Q: What surface does the binder cover on this target, the NAD-binding domain-containing protein of the D-isomer specific 2-hydroxyacid dehydrogenase family from Secundilactobacillus paracollinoides?

The target sequence: MGHDLIGATVGIVGYGHIGQAVAKILSSFGVTVLIYNRTHYETAYGEYVDWDTLFKTADFVTLHLAAVPETTKIINAETLALMKPTASLINLARGAIVDEEALE

The starting 81-residue minibinder: RLSPYEEARRTAANDFGLDPERFDRAVEAALTDIDEDVLEEMLEDLERSGSKHGSPNALAEALLPLLKAAISQMPERRRER

Predicted structure:
């Protein structure tokens, strides 16, 4: 099943070293990049948005949050319900930031 | 015979609509702007993630061949001069 990335919206949750690298590569893809991070670093590669906006808008969400108590199962049924039915989630984060029972 | 880079470029174009010129620019940007250890960590994370979720994810599938192509060029581009 081919899927055209050009014109898609990609949400990056967590904007550390890996998230920034993803954004740099995506800047060459012709996609719209939305970023959620608690700290707003200078970046040319995307636009900072709030949590709800990111999940409601994105066609693809990629996760790069640190695994700390504050992020445990932060991706839960309520968060997933914000996403478009056709949206995809990529979990590159470590630890239990996703409630796996909610993904079913 | 296609090199690993050329196979990755063809896959990106055929499967994900990323034309060859855009693919080449993305690889060049990655090699110029991103440390090689970060690129390798991204590749490892993508391979791990893909095996755990089952459903195809077009973004992950587009990034994987690009990262492989960039890493295949690293011995020639990012070594000390």
């Amino acid at each position: 099943m081919g899927h055209d990335l050009i014109g898609a919206t990609v949400g990056i949750v967590g904007y550390g070293h890996i998230g920034q690298a993803v954004a740099k590569i995506l800047s060459s893809f012709g996609v719209t990049v939305l970023i959620y991070n608690r700290t707003h670093y200078e970046t040319a590669y995307g636009e900072y948005v709030d949590w709800d906006t990111l999940f409601k808008t994105a066609d693809f969400v990629t996760l790069h949050l640190a695994a700390v108590p504050e992020t445990t199962k932060i991706i839960n049924a309520e968060t997933l319900a914000l996403m478009k039915p056709t949206a995809s989630l990529i979990n590159l984060a470590r630890g239990a930031i996703v409630d796996e029972e909610a993904l079913e | 015979r296609l090199s690993p880079y050329e196979e990755a470029r063809r896959t990106a174009a055929n499967d994900f609509g990323l034309d060859p010129e855009r693919f080449d620019r993305a690889v060049e940007a990655a090699l110029t702007d991103i440390d090689e250890d970060v690129l390798e960590e991204m590749l490892e994370d993508l391979e791990r993630s893909g095996s755990k979720h089952g459903s195809p994810n077009a973004l992950a599938e587009a990034l994987l061949p690009l990262l492989k192509a960039a890493i295949s060029q690293m011995p020639e581009r990012r070594r000390e001069r």

A: It covers one face of a target helix, from I18 to S28, the following loop at F29, and neighboring strands and loops that include F60, I90 and L92. Much of this surface is hydrophobic. All structures and binding outcomes here are computed, not measured.

Q: What do the binder substitutions A29R/A30I/D45R do?

A: Predicted binding is about unchanged, so the start remains the best design so far. R29 adds a hydrogen bond to target S28, R45 adds one to the backbone of target L92, and I30 touches target I25 as alanine does. Binder R22 loses its hold on S28, perhaps offsetting the gains.

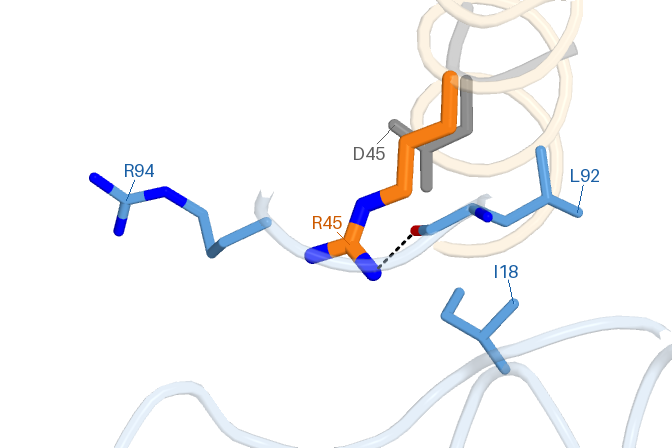
D45R beside target I18, L92 and R94, with the old side chain gray, the new one orange and the target blue. Throughout, dashed lines are the polar contacts of just the one model drawn; some don't hold up in repeat predictions, and the text doesn't count them.

Q: And F16Y/V38L/L66A?

A: This mutant is predicted to diminish binding. It has no reliable modelled placement, leaving only the old contacts as clues. V38 rests on target I18, and L66 on target I25 and F29, which alanine may be too short to cover.

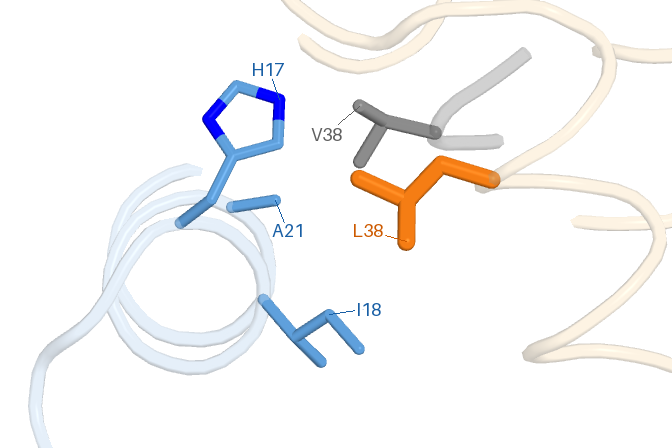
V38L near target H17, I18 and A21.

Q: How does R22N/L59M/A62L fare?

A: It is less likely to bind, by the model, and its position is uncertain. Asparagine may fall short of R22's hydrogen bond to target S28, while methionine could alter L59's fit among target L5, V10, F60 and I90.

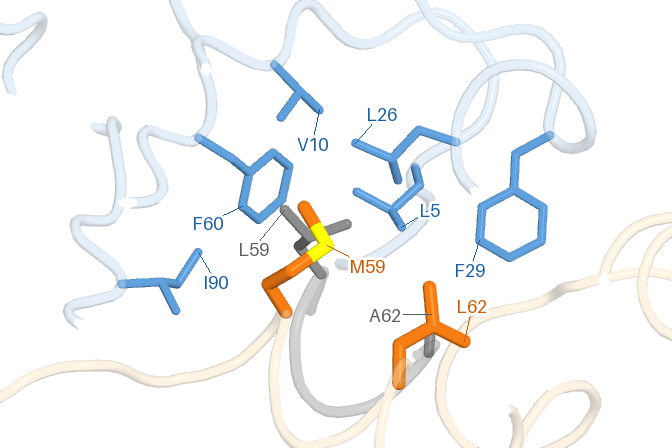
L59M and A62L among target L5, V10, L26, F29, F60 and I90.

Q: What about L18M/L67A?

A: Predicted binding holds roughly level, and the start stays. Methionine takes over leucine's contact with target F29, and alanine gives up only a glancing touch on target I25.

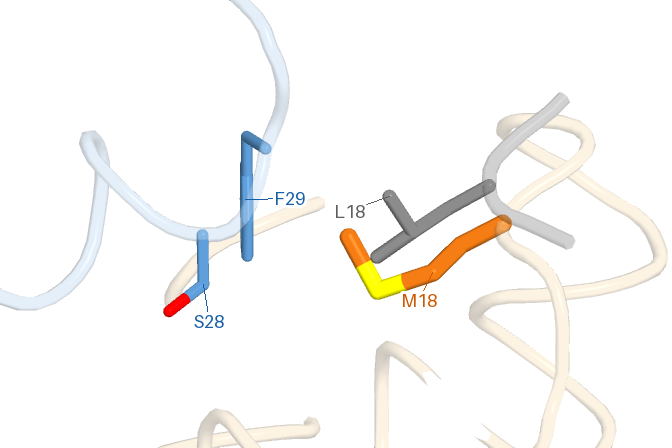
L18M beside target S28 and F29.

Q: What follows from L46Y/N57L/L67Y?

A: Predicted binding is weaker, with no trustworthy bound structure. L46 originally meets target L92, and N57 target I90. Bulky tyrosines or the loss of a polar loop residue could be responsible.

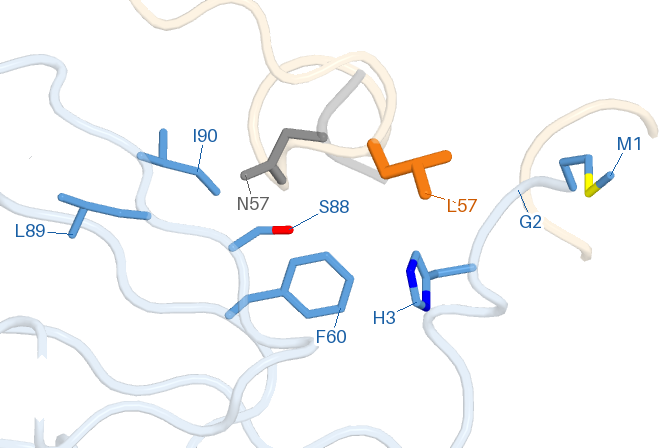
N57L near target H3, F60, S88 and I90.

Q: And A29L/L39V/S49L?

A: The model sees little difference in binding, so none is kept. L49 packs against target L92, which serine only brushes, but binder A30 loses target I25. L29 grazes the target helix, and position 39 makes no lasting contact either way.

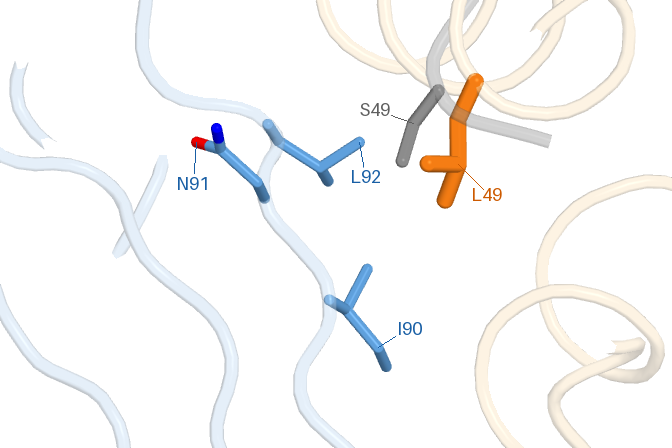
S49L beside target I90, N91 and L92.

Q: What does N57S/A62L/L66A do?

A: It is predicted to diminish binding sharply, and the model cannot place it with confidence. Shortening N57 and L66 may sacrifice packing on target I90, I25 and F29, though L62's share is unknown.

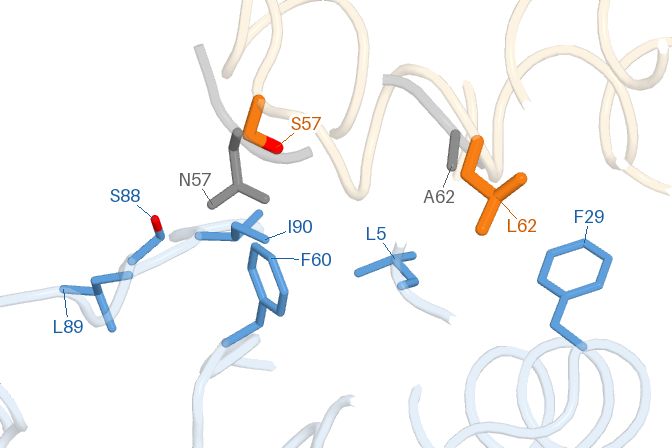
N57S and A62L near target L5, F29, F60, S88 and I90.

Q: How about A26M/A60V/L66H?

A: This mutant is less likely to bind, by the model, and finds no convincing fit. Both alanines lie at the fringe of contact, while polar histidine plausibly suits target I25 and F29 less well than leucine.

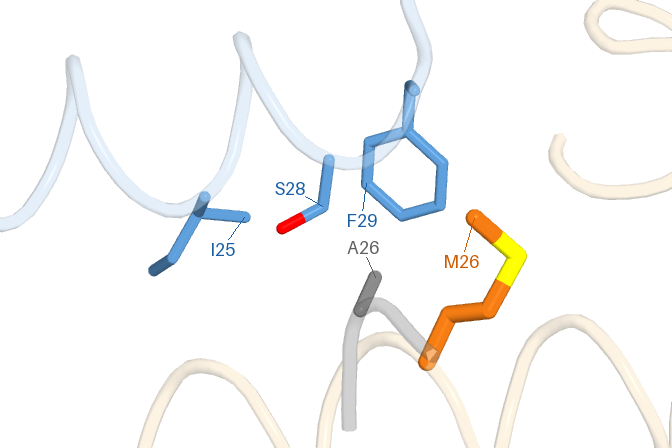
A26M beside target I25, S28 and F29.

Q: And A26I/I34E/H53A?

A: Predicted binding is much weaker, with the arrangement unresolved. I34 lies against target A21 and I25, where burying a glutamate's charge would probably be costly.

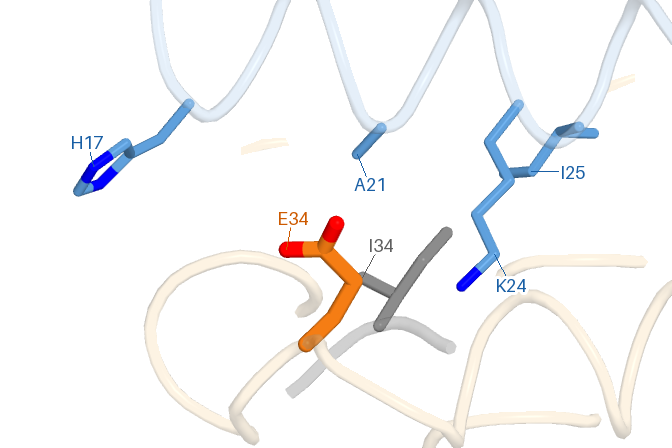
I34E near target H17, A21, K24 and I25.

Q: What happens with F16P/L59Q/L66Q?

A: The model finds it far less likely to bind and offers no dependable complex. Glutamines replace two leucines that cover hydrophobic target patches, around F60 and F29. Proline may also disturb the binder's first helix.

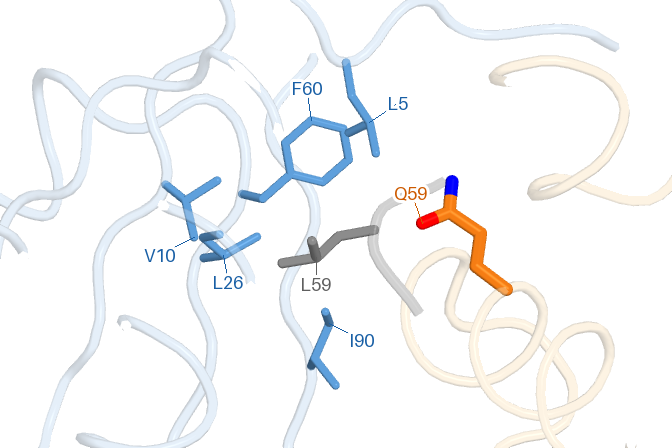
L59Q, overlaid on the earlier design's pose, among target L5, V10, L26, F60 and I90.

Q: What about D15T/M42V/S49F?

A: It is predicted to boost binding and becomes the best design so far. F49 covers target I90 and L92, which serine hardly reaches, a plausible source of the gain. V42 keeps only target I18 of methionine's three partners, and T15 makes no steady contact. Binder L63 and L67 pick up target L26 and I25, respectively.

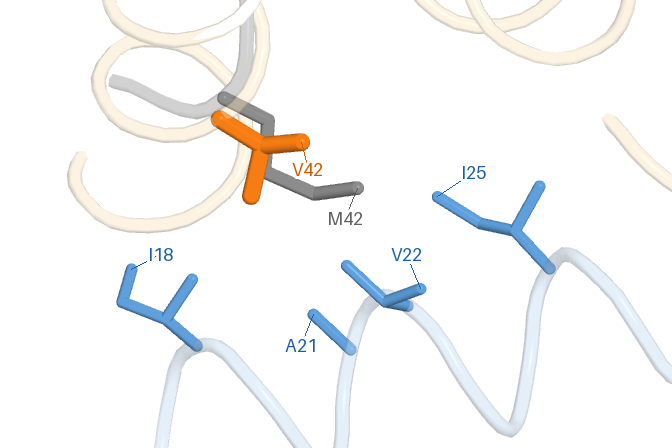
M42V near target I18, A21, V22 and I25.

Q: On that design, what does L18V/I34M/N57M do?

A: Predicted binding is far weaker, and the placement is doubtful. Methionine cannot reproduce the side-chain hydrogen bonding of N57, here bonded to target S88. The other substitutions reshape residues resting on target F29 and I25.

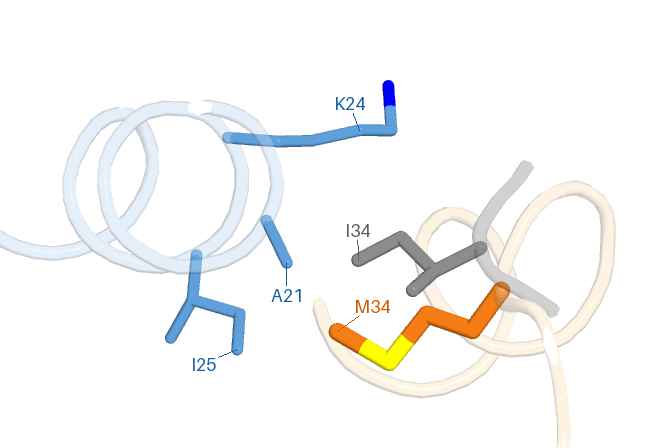
I34M, overlaid on the earlier design's pose, beside target A21, K24 and I25.

Q: And V42L/D45R?

A: This pair is more likely to bind, by the model, and is carried forward. Position 42 shifts from target I18 to V22. R45 trades aspartate's salt bridge with target R94 for a hydrogen bond to the backbone of target L92. Since D45R also appears in a neutral mutant, leucine's longer reach may matter, but neither is isolated.

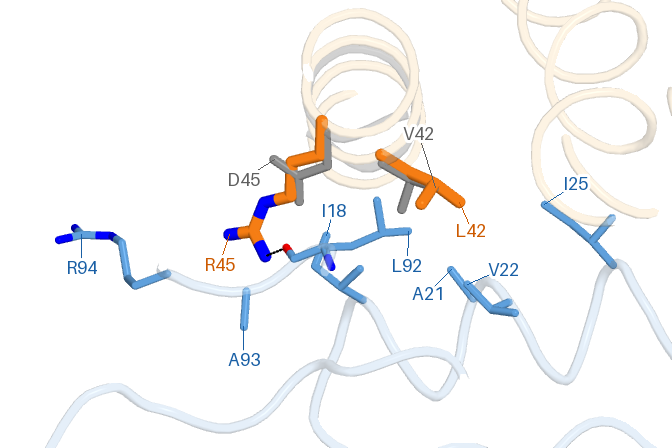
V42L and D45R near target I18, V22, L92 and R94.

Q: How does L18I/A26R/A58P compare?

A: It is predicted to diminish binding and is set aside. I18 keeps target F29, R26 meets target S28, and P58 adds target D4 and L5 to F60. Binder D33 loses its backbone hydrogen bond to target K24, and L66 leaves target I25. With gains and losses mixed, the contacts give no clear explanation.

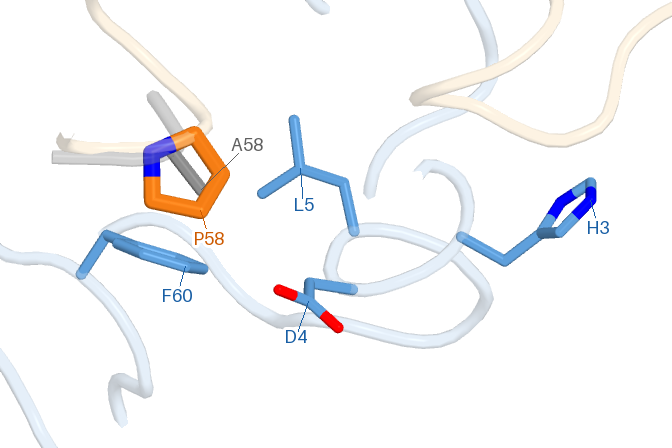
A58P beside target H3, D4, L5 and F60.

Q: What about A60V/L67I?

A: Predicted binding scarcely moves, so neither is adopted. V60 and I67 firm up light touches on target I90 and I25, and binder D33 swaps its backbone hydrogen bond to target K24 for a salt bridge. Extra contacts evidently need not help.

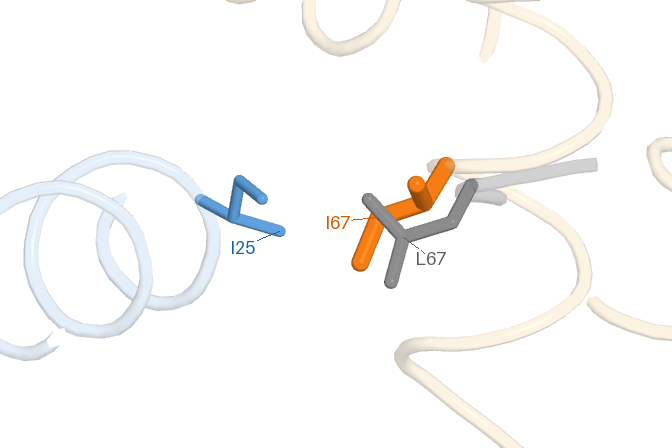
L67I beside target I25.

Q: And F16L/D33L/A62L?

A: Predicted binding is stronger, making this the best design so far. L33 keeps the backbone hydrogen bond and also lies along target K24, whose side chain has a nonpolar stem. L62 reaches target L5 and F29, which alanine merely skims, while L16 stays peripheral. The earlier setbacks involving A62L may therefore reflect its companion substitutions.

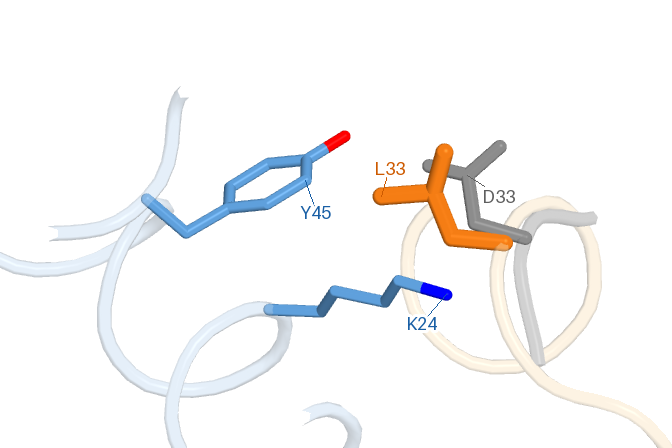
D33L beside target K24 and Y45.

Q: What does L42P/F49Y do?

A: This mutant is far less likely to bind, by the model, and has no credible docked position. L42 contacts target V22 from within a binder helix that proline could kink. Tyrosine adds a hydroxyl to the ring covering target I90 and L92.

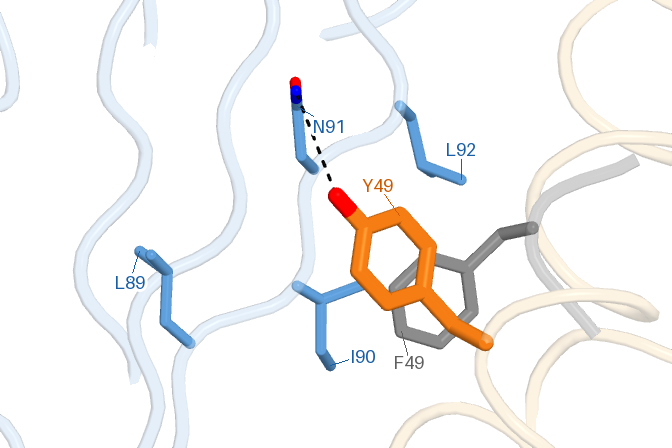
F49Y near target L89, I90, N91 and L92.

Q: And A29R/F49Y/P75R?

A: The trio is predicted to boost binding and is kept. R29 hydrogen-bonds to target S27 and S28, where alanine only brushes S28. Y49 preserves the packing on target I90 and L92, pointing to proline as the previous mutant's problem. R75 has no steady target contact. A29R also occurs in a neutral mutant, so the credit is uncertain.

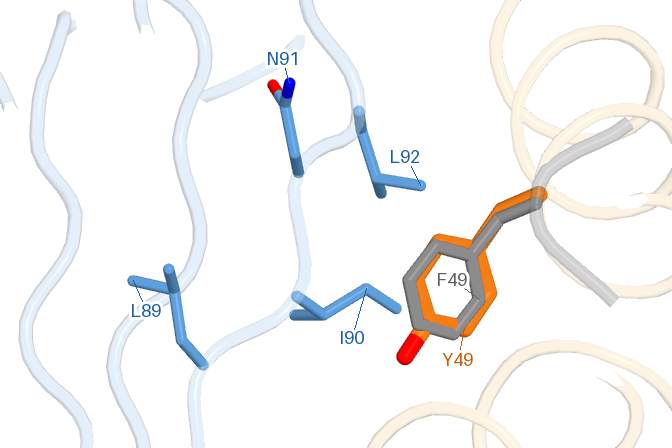
F49Y against target I90 and L92, with L89 and N91 nearby.

Q: How about R29Y/L33M/L46F?

A: Predicted binding is weaker, and the substitutions are dropped. Y29 packs on target K24 and S28 but forfeits arginine's hydrogen bonds. M33 keeps the backbone bond yet loses packing on target K24 and Y45, while F46 still meets target L92. Binder L59, L66 and L67 also shed hydrophobic contacts, which may contribute.

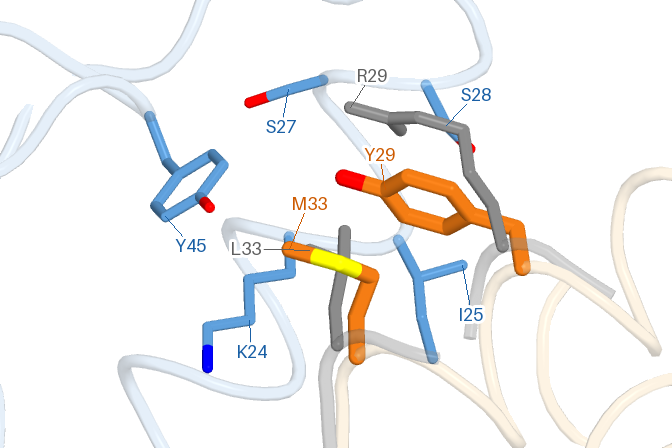
R29Y and L33M near target K24, I25, S27, S28 and Y45.

Q: Which design is best overall?

A: The one combining D15T/F16L/A29R/D33L/M42L/D45R/S49Y/A62L/P75R. Its predicted binding is far stronger than the start's, and its interface is modelled with confidence.

Its sequence: RLSPYEEARRTAANTLGLDPERFDRAVERALTLIDEDVLEELLERLERYGSKHGSPNALAELLLPLLKAAISQMRERRRER

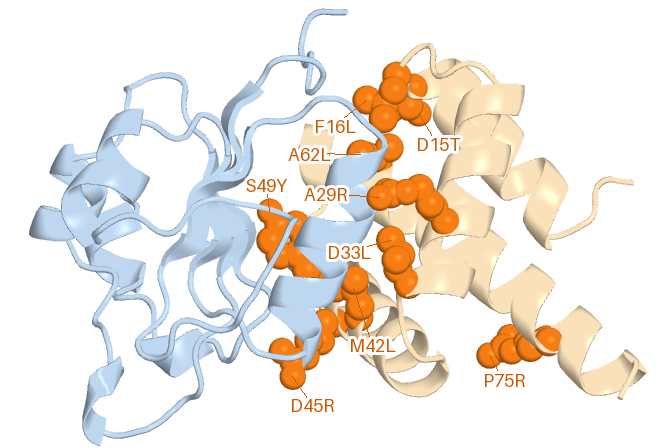
The final complex, with the target pale blue, the binder pale orange and side chains that differ from the start as orange spheres.

Q: What does this target want from a binder?

A: The predictions favor broad hydrophobic coverage. Binder leucines 18, 62 and 66 cover target F29, while I34, L63, L66 and L67 cover target I25. Binder V38 and L42 meet target I18, and L59 sits among target L26, F60, T62 and I90. An aromatic ring at binder 49 spans target I90 and L92, beside binder L46, and leucine at 33 lies along target K24.

Around that core, the favored design places hydrogen bonds: binder R29 to target S27 and S28, R45 to the target L92 backbone, and N57 to target S88.

The predictions argue against polar or charged residues at binder 34, 59 and 66, shrinking L66, replacing N57, and proline at 42. These lessons come from combined substitutions, so each position's role remains an inference.